Scientist: The target is a putative bacterial serine hydroxymethyltransferase, with this sequence: MTEVVLFHHSQGLTPGIAAFADELRAAGHTVHTPDLFEGRTFGSVEEGMGYVKEVGFGEITERAVRAAGLLPQDAVYVGFSLGVVPAQKLAQTRAGARGALLFHACIPVSEFGAVWPAHVPVQVHAMEADPFFTEDIDAARALVSECADAEMFLYPGDQHLFADNSLPSYDPDAAKLLTRRAIEFLGAR

The starting nanobody, numbered sequentially along its chain, is: QVQLQESGGGLVQAGGSLRLSCAASGNVFRRYAMGWYRQAPGKEREFVAGISVSGRTDYADSVKGRFTISRDNAKNTVYLQMNSLKPEDTAVYYCAVEFTLGGLRFRFPLYWGQGTQVTVSS

In silico complex, binder last:
């Protein structure tokens, strides 16, 4: 059993994020899903990022950090797209981090510190032709080259948010494989 | 503390050119996208041009083909080459350090320079 803190993407805490969290719970894990958008969901990435701009990117990130501060320190941080930002921040800076799962995005390690913490395993998952991931791949390759416990899984396709089953971008085959790998990763913690 | 210092502004006749520079201090230049914004009197600050860490560029429609953004990582400096200037380009130009998501699709200015005045006379 592993404590998981799961951060949603820019469309909010969607039914698909809730469903993914339930799959991890069914595998025996405790999963926390902080709602960074105070109950709001959006019909597109663009609309959700408009909300982030209105509230302030720093405040959205601080909501995530505050929520995690109320939770056990020995946790795995999981992020979907926008949610990768607080997931990496916490994995890199909060004592006790057990690992990270970074879906559809990867931020340069240097954003939150000089190095990725030793012995904190991490996986990056994205579709190989996802246009939102195009510039992130260099950050992901750098992470894998610098950390022995880092892996990157590239899936065929061009969809962003393919693992959210409530969105048109959902790809059932890629999402099943991502979910299986995520459960295996969490079981090893 | 991040500090950004713009230079190269001034008075120029329509059709002329200027090159703006923005020197960054601190340990942020190579980690972030950089952007140029402008604000005319009585108007909201608007995006002009951006350049990612990897060198991808993006431009507001009103300046495409006339303005070119570039960066020199060795000098921690971002440039804006402005050609074929028009009176409507008159504004205070600001350099910004940006956090971006989805490549350059979503930009979040984190730190701003003091601004440099560009005046284009007819």

All structures and binding outcomes here are computational estimates, and none has been measured.

In the binder's CDR2, Ser52 hydrogen-bonds to target Glu135. If we swap in S52P, does the binder hold on any differently?

Colleague: Yes, it is predicted to lose hold, and no reliable pose emerges. Proline has no hydroxyl to offer Glu135 and may also strain the loop. The starting design remains the template.

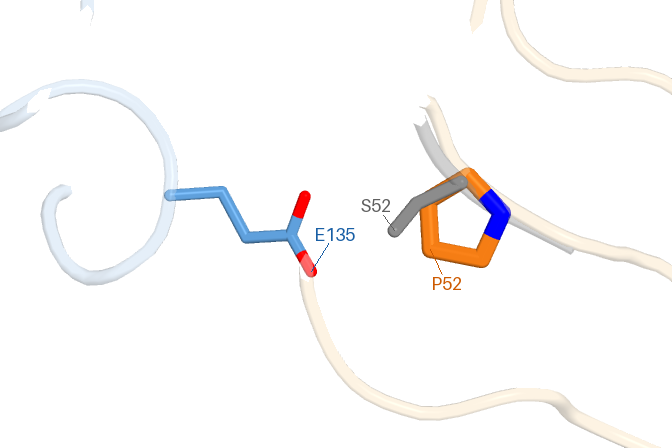
S52P laid onto the earlier design's pose near target Glu135, with the old side chain gray, the new one orange and target residues blue. Each close-up shows one of several predicted models, with close polar atoms joined by dashes; some don't hold up in repeat predictions, and the text doesn't count them.

Scientist: Arg56, also in CDR2, lies against target Glu135 and forms a salt bridge with it. Does R56G outperform the template?

Colleague: No, it is predicted to underperform, and its placement is uncertain. Glycine gives up the positive charge that probably helps secure this acidic residue.

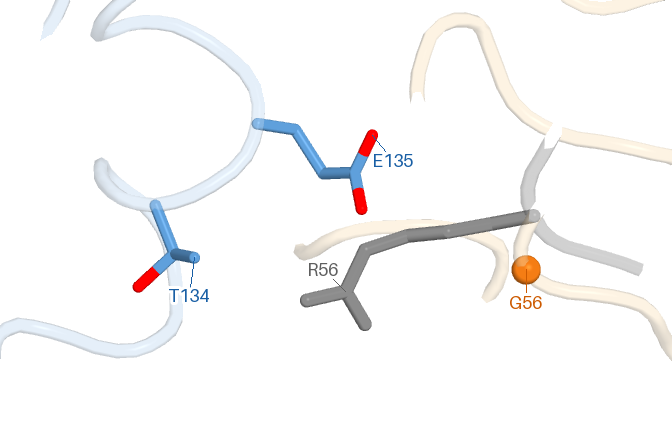
R56G with target Thr134 and Glu135.

Scientist: In CDR3, Leu101 rests on target Met49. Is L101S worse at binding?

Colleague: Yes, far worse in the prediction, with no dependable pose. A small polar serine is probably a poor substitute for leucine against a greasy methionine.

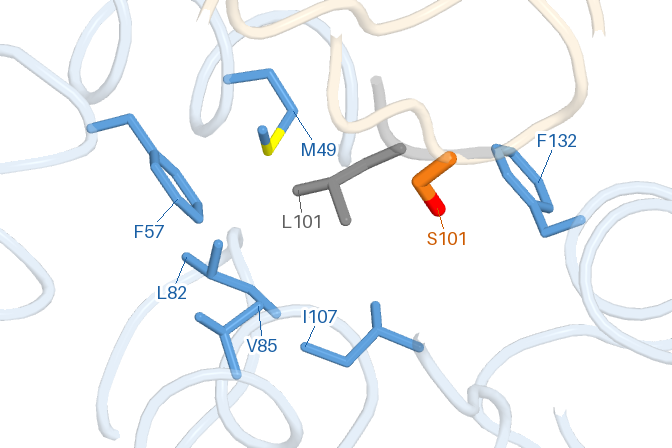
L101S with target Met49, Phe57, Leu82, Val85, Ile107 and Phe132.

Scientist: Next door, Gly102 only grazes target Phe132. Is G102F tolerated without loss of affinity?

Colleague: Yes, and predicted affinity even improves greatly. The new ring nestles against target Ala105, Phe132, Asp136 and His160, apparently filling space that glycine leaves empty. Binder Arg56 keeps its salt bridge to Glu135 but no longer lies snugly against it. This design becomes the template.

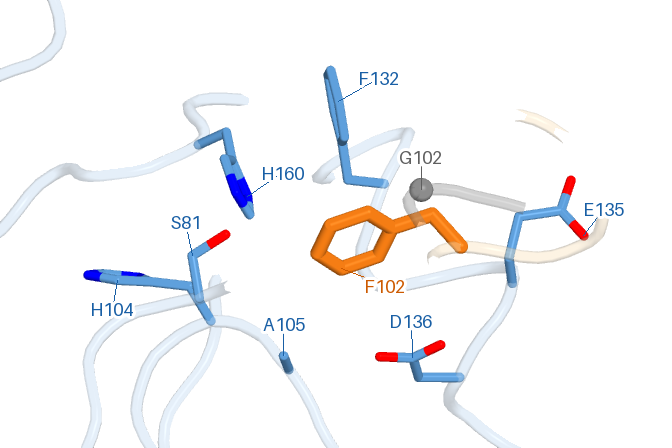
G102F with target Ser81, His104, Ala105, Phe132, Glu135, Asp136 and His160.

Scientist: Binder Gly103 just brushes target Glu135. Does G103H sacrifice binding strength?

Colleague: Yes, much of the predicted strength goes, and the binder finds no convincing pose. There may be no room for a side chain here, or the loop may need a backbone shape that favors glycine.

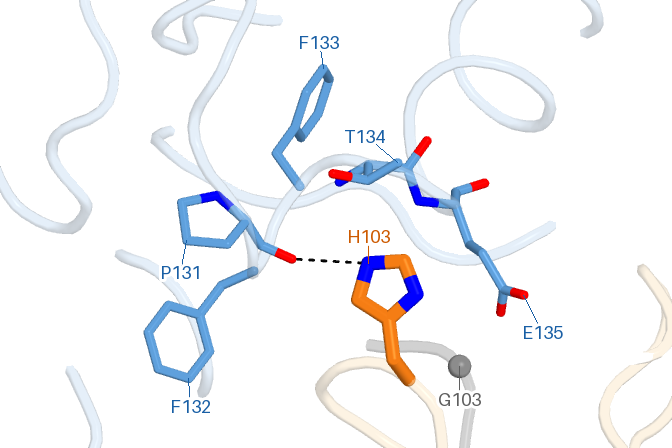
G103H with target residues Pro131 through Glu135.

Scientist: Phe106 in CDR3 covers target Val45, Met49 and Phe132. Does swapping in F106L change the binder's hold?

Colleague: Yes, the modelled hold is far weaker. Leucine reaches only Met49, and binder Phe102 slips off target Ala105. The broad ring seems necessary to span this hydrophobic patch and may steady the rest of the loop.

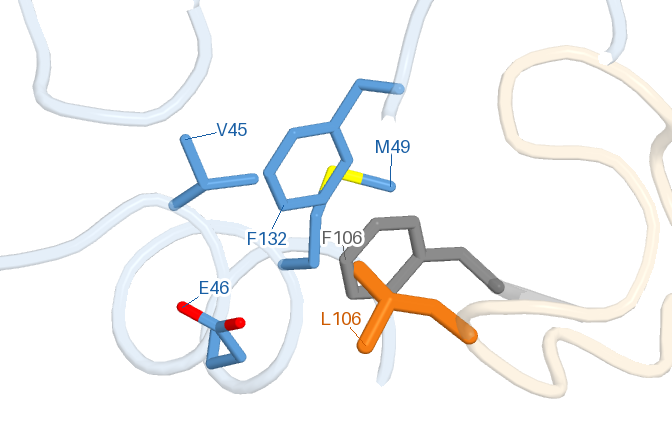
F106L with target Val45, Glu46, Met49 and Phe132.

Scientist: The template's Phe102 sits among target Ala105, Phe132, Asp136 and His160. Does F102D outperform it?

Colleague: No, it is predicted to underperform badly, with no trustworthy pose. Aspartate removes the ring and would put a negative charge near Asp136, both probably costly.

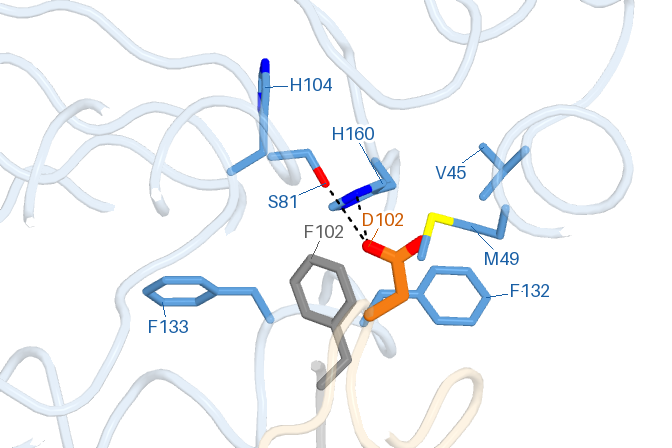
F102D with target Val45, Met49, Ser81, His104, Phe132, Phe133 and His160.

Scientist: Is F102N, a neutral replacement for the ring in that same pocket, worse than the template?

Colleague: Yes, it is computed to be far worse, again without a settled pose. So charge alone can't explain the aspartate result; the pocket seems to favor a large nonpolar ring.

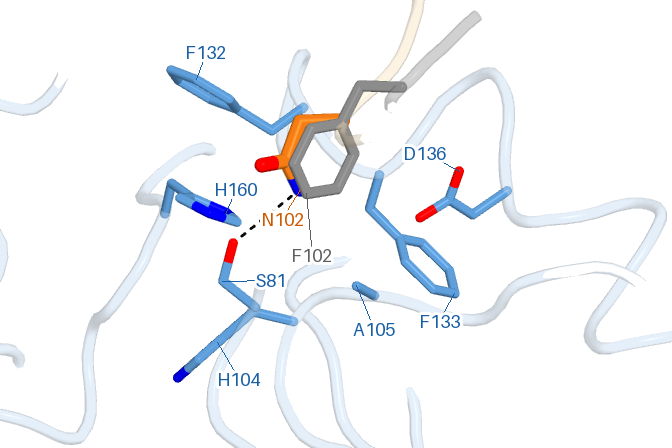
F102N with target Ser81, His104, Ala105, Phe132, Phe133, Asp136 and His160.

Scientist: In CDR1, Tyr32 leans on target Glu111 and hydrogen-bonds to it. Is Y32F tolerated?

Colleague: Yes, predicted affinity is about unchanged. The ring still meets Glu111 without the hydrogen bond, suggesting that the hydroxyl adds little. The template keeps tyrosine.

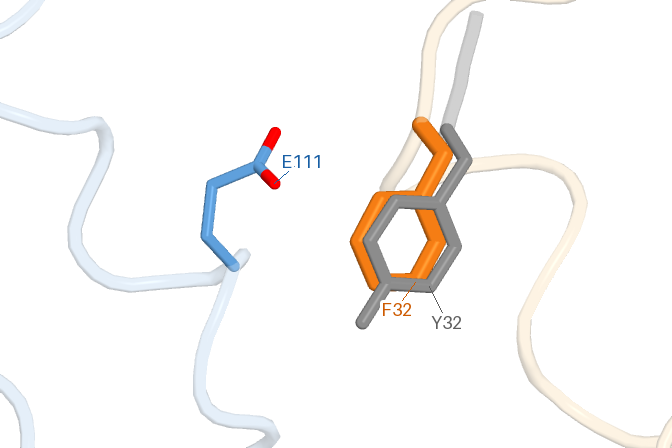
Y32F with target Glu111.

Scientist: Does G103S, at the glycine that skims target Glu135, sacrifice strength?

Colleague: Yes, predicted strength falls sharply, even though serine hydrogen-bonds to the backbone of target Pro131, Thr134 and Glu135 and presses against the last. Binder Leu101 leaves target Met49, while Phe102 trades target Ala105 and His160 for Val45 and Met49. The new bonds apparently can't repay that displacement.

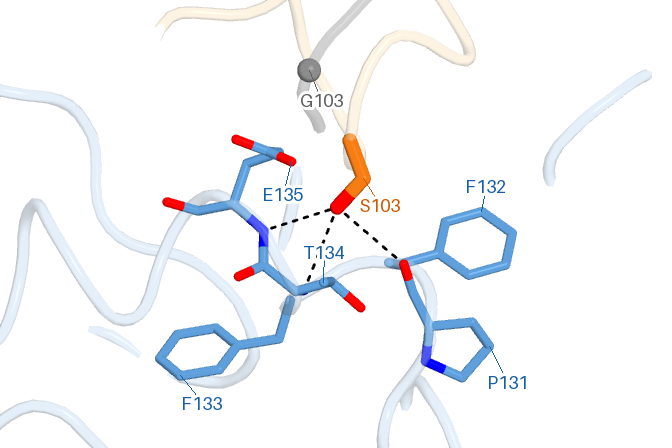
G103S with target residues Pro131 through Glu135.

Scientist: If we swap in L101G, removing the side chain that meets target Met49, does the binder hold differently?

Colleague: Yes, its predicted hold drops steeply, and its position is unresolved. Glycine and serine both lack leucine's hydrophobic bulk, which is probably what this spot needs.

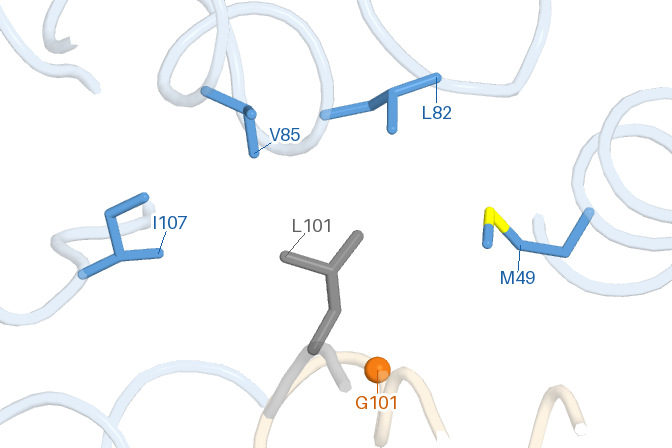
L101G with target Met49, Leu82, Val85 and Ile107.

Scientist: Arg105 in CDR3 hydrogen-bonds to the backbone of target Pro131 and lies along Phe132. Does R105Q outperform the template?

Colleague: No, they are predicted to perform alike. Glutamine keeps the Phe132 contact without the hydrogen bond, so neither that bond nor the charge appears essential. Arginine stays.

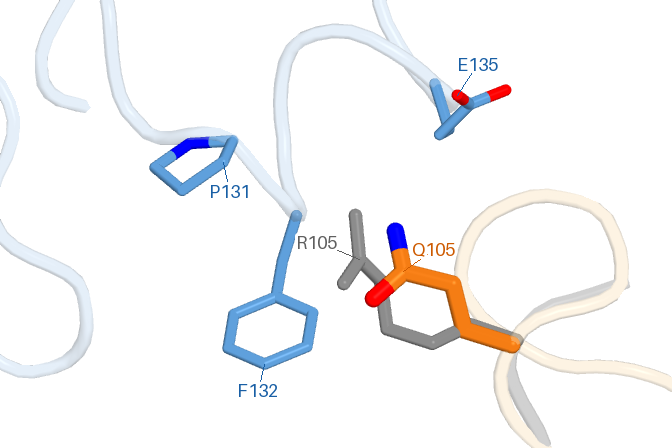
R105Q with target Pro131, Phe132 and Glu135.

Scientist: F102Y adds a hydroxyl to the ring touching target Ala105, Phe132, Asp136 and His160. Is it worse at binding?

Colleague: Yes, it is predicted to be worse, though less so than aspartate or asparagine. Tyrosine hydrogen-bonds to target Ser81 and the Leu82 backbone and retains Phe132 and His160, but loses Ala105 and Asp136. Accommodating the hydroxyl probably shifts the ring from its better fit.

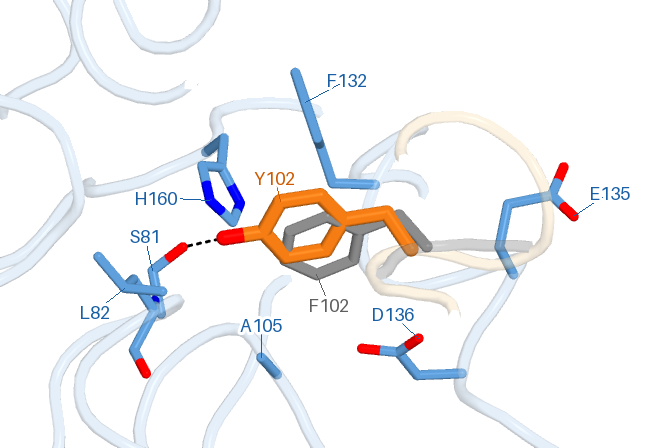
F102Y with target Ser81, Leu82, Ala105, Phe132, Glu135, Asp136 and His160.

Scientist: Is R105K tolerated, at the arginine that contacts target Pro131 and Phe132?

Colleague: Yes, with computed affinity about the same. Like glutamine, lysine drops the Pro131 hydrogen bond and stays against Phe132, so a long side chain may suffice. The template is unchanged.

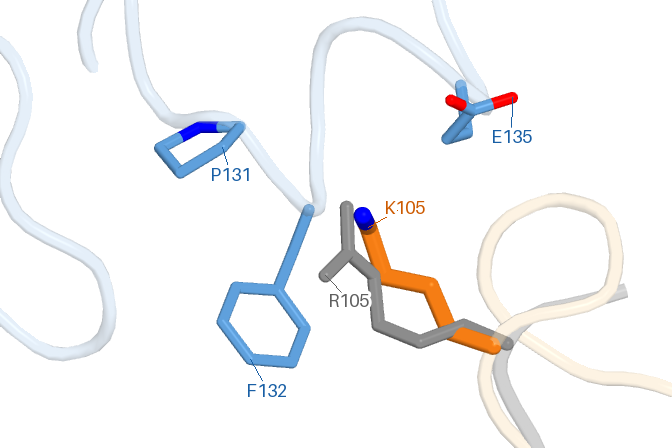
R105K with target Pro131, Phe132 and Glu135.

Scientist: Does G103N sacrifice strength, where glycine makes only glancing contact with target Glu135?

Colleague: Yes, the predicted loss is large. Asparagine hydrogen-bonds to target Thr134 and the backbone of Pro131 and Glu135. However, binder Leu101 loses target Met49, and Phe102 loses Ala105 and His160. As with serine, the bonds seem to come at the neighbors' expense.

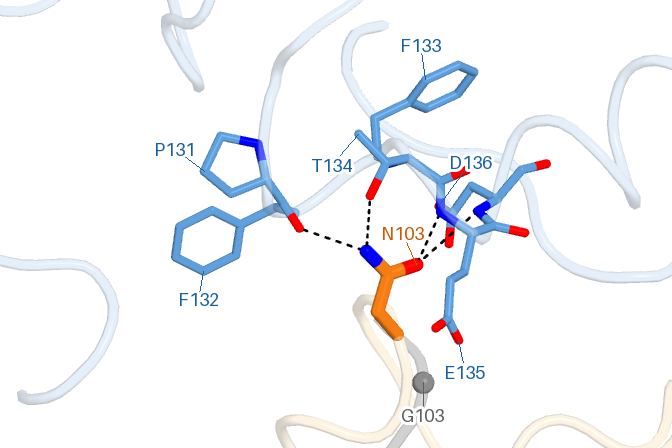
G103N with target residues Pro131 through Asp136.

Scientist: G103A adds just a methyl to that glycine beside target Glu135. Does the binder hold any differently?

Colleague: Yes, it is expected to hold far less well. Alanine only grazes target Pro131, Phe132, Thr134 and Glu135. Binder Leu101 leaves Met49, Phe102 moves from Ala105 toward Val45 and Met49, and Phe106 loses Phe132. Even a methyl disturbs the loop, suggesting that its shape depends on glycine.

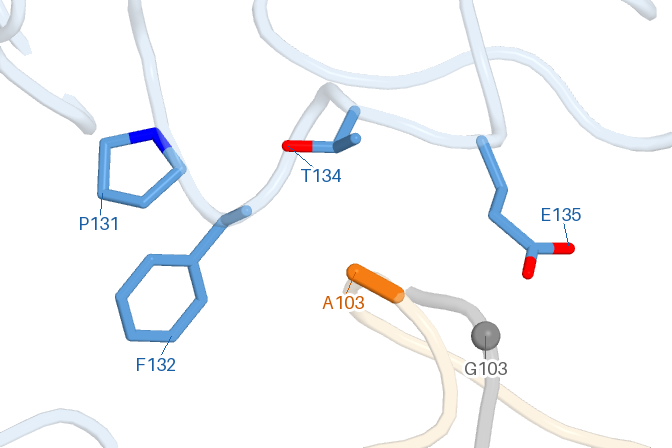
G103A with target Pro131, Phe132, Thr134 and Glu135.

Scientist: Thr100 in CDR3 has no consistent contact with the target. Does T100L outperform the template?

Colleague: Yes, it is predicted to outperform. Leu100 makes no lasting contact either, but binder Leu101 now reaches target Leu82. The benefit may come indirectly through loop shape, though the contacts don't establish that. This design becomes the template.

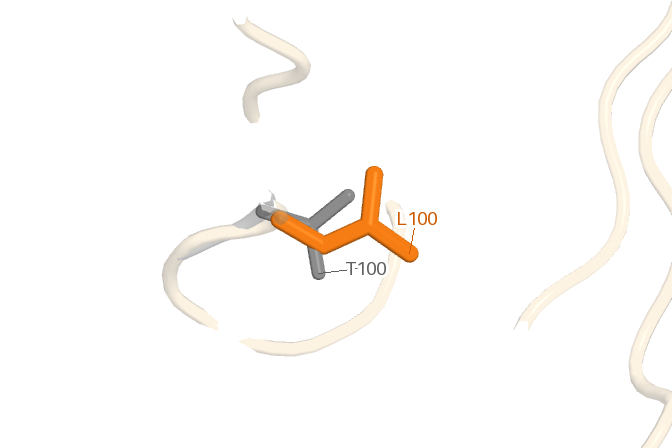
T100L, with no target residue close enough to be drawn.

Scientist: Which design is best overall?

Colleague: G102F/T100L, which is predicted to bind far better than the start, with a moderately confident interface. Its sequence is: QVQLQESGGGLVQAGGSLRLSCAASGNVFRRYAMGWYRQAPGKEREFVAGISVSGRTDYADSVKGRFTISRDNAKNTVYLQMNSLKPEDTAVYYCAVEFLLFGLRFRFPLYWGQGTQVTVSS

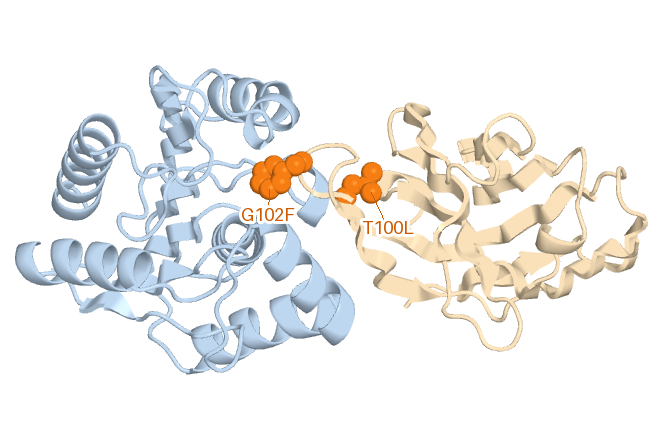
The whole final complex, with the target pale blue, the binder pale orange and the side chains that differ from the start as orange spheres.

Scientist: What does this target want from a binder?

Colleague: The predictions favor a hydrophobic, aromatic CDR3. Phe102 fills the pocket lined by target Ser81, Ala105, Phe132, Asp136 and His160. Phe106 spans target Val45, Glu46, Met49 and Phe132, while Leu101 meets Met49 and Leu82, apparently helped by Leu100. Binder Phe99, Phe108 and Leu110 gather around target Phe57, although no replacement tests them.

Outside that core, the predictions favor Arg56 paired with target Glu135, and serine over proline at binder position 52. Binder position 32 accepts tyrosine or phenylalanine, and 105 accepts arginine, lysine or glutamine.

They argue against shrinking Leu101 or Phe106, making position 102 polar, or putting a side chain on Gly103. Here, new hydrogen bonds do not make up for disturbed hydrophobic contacts.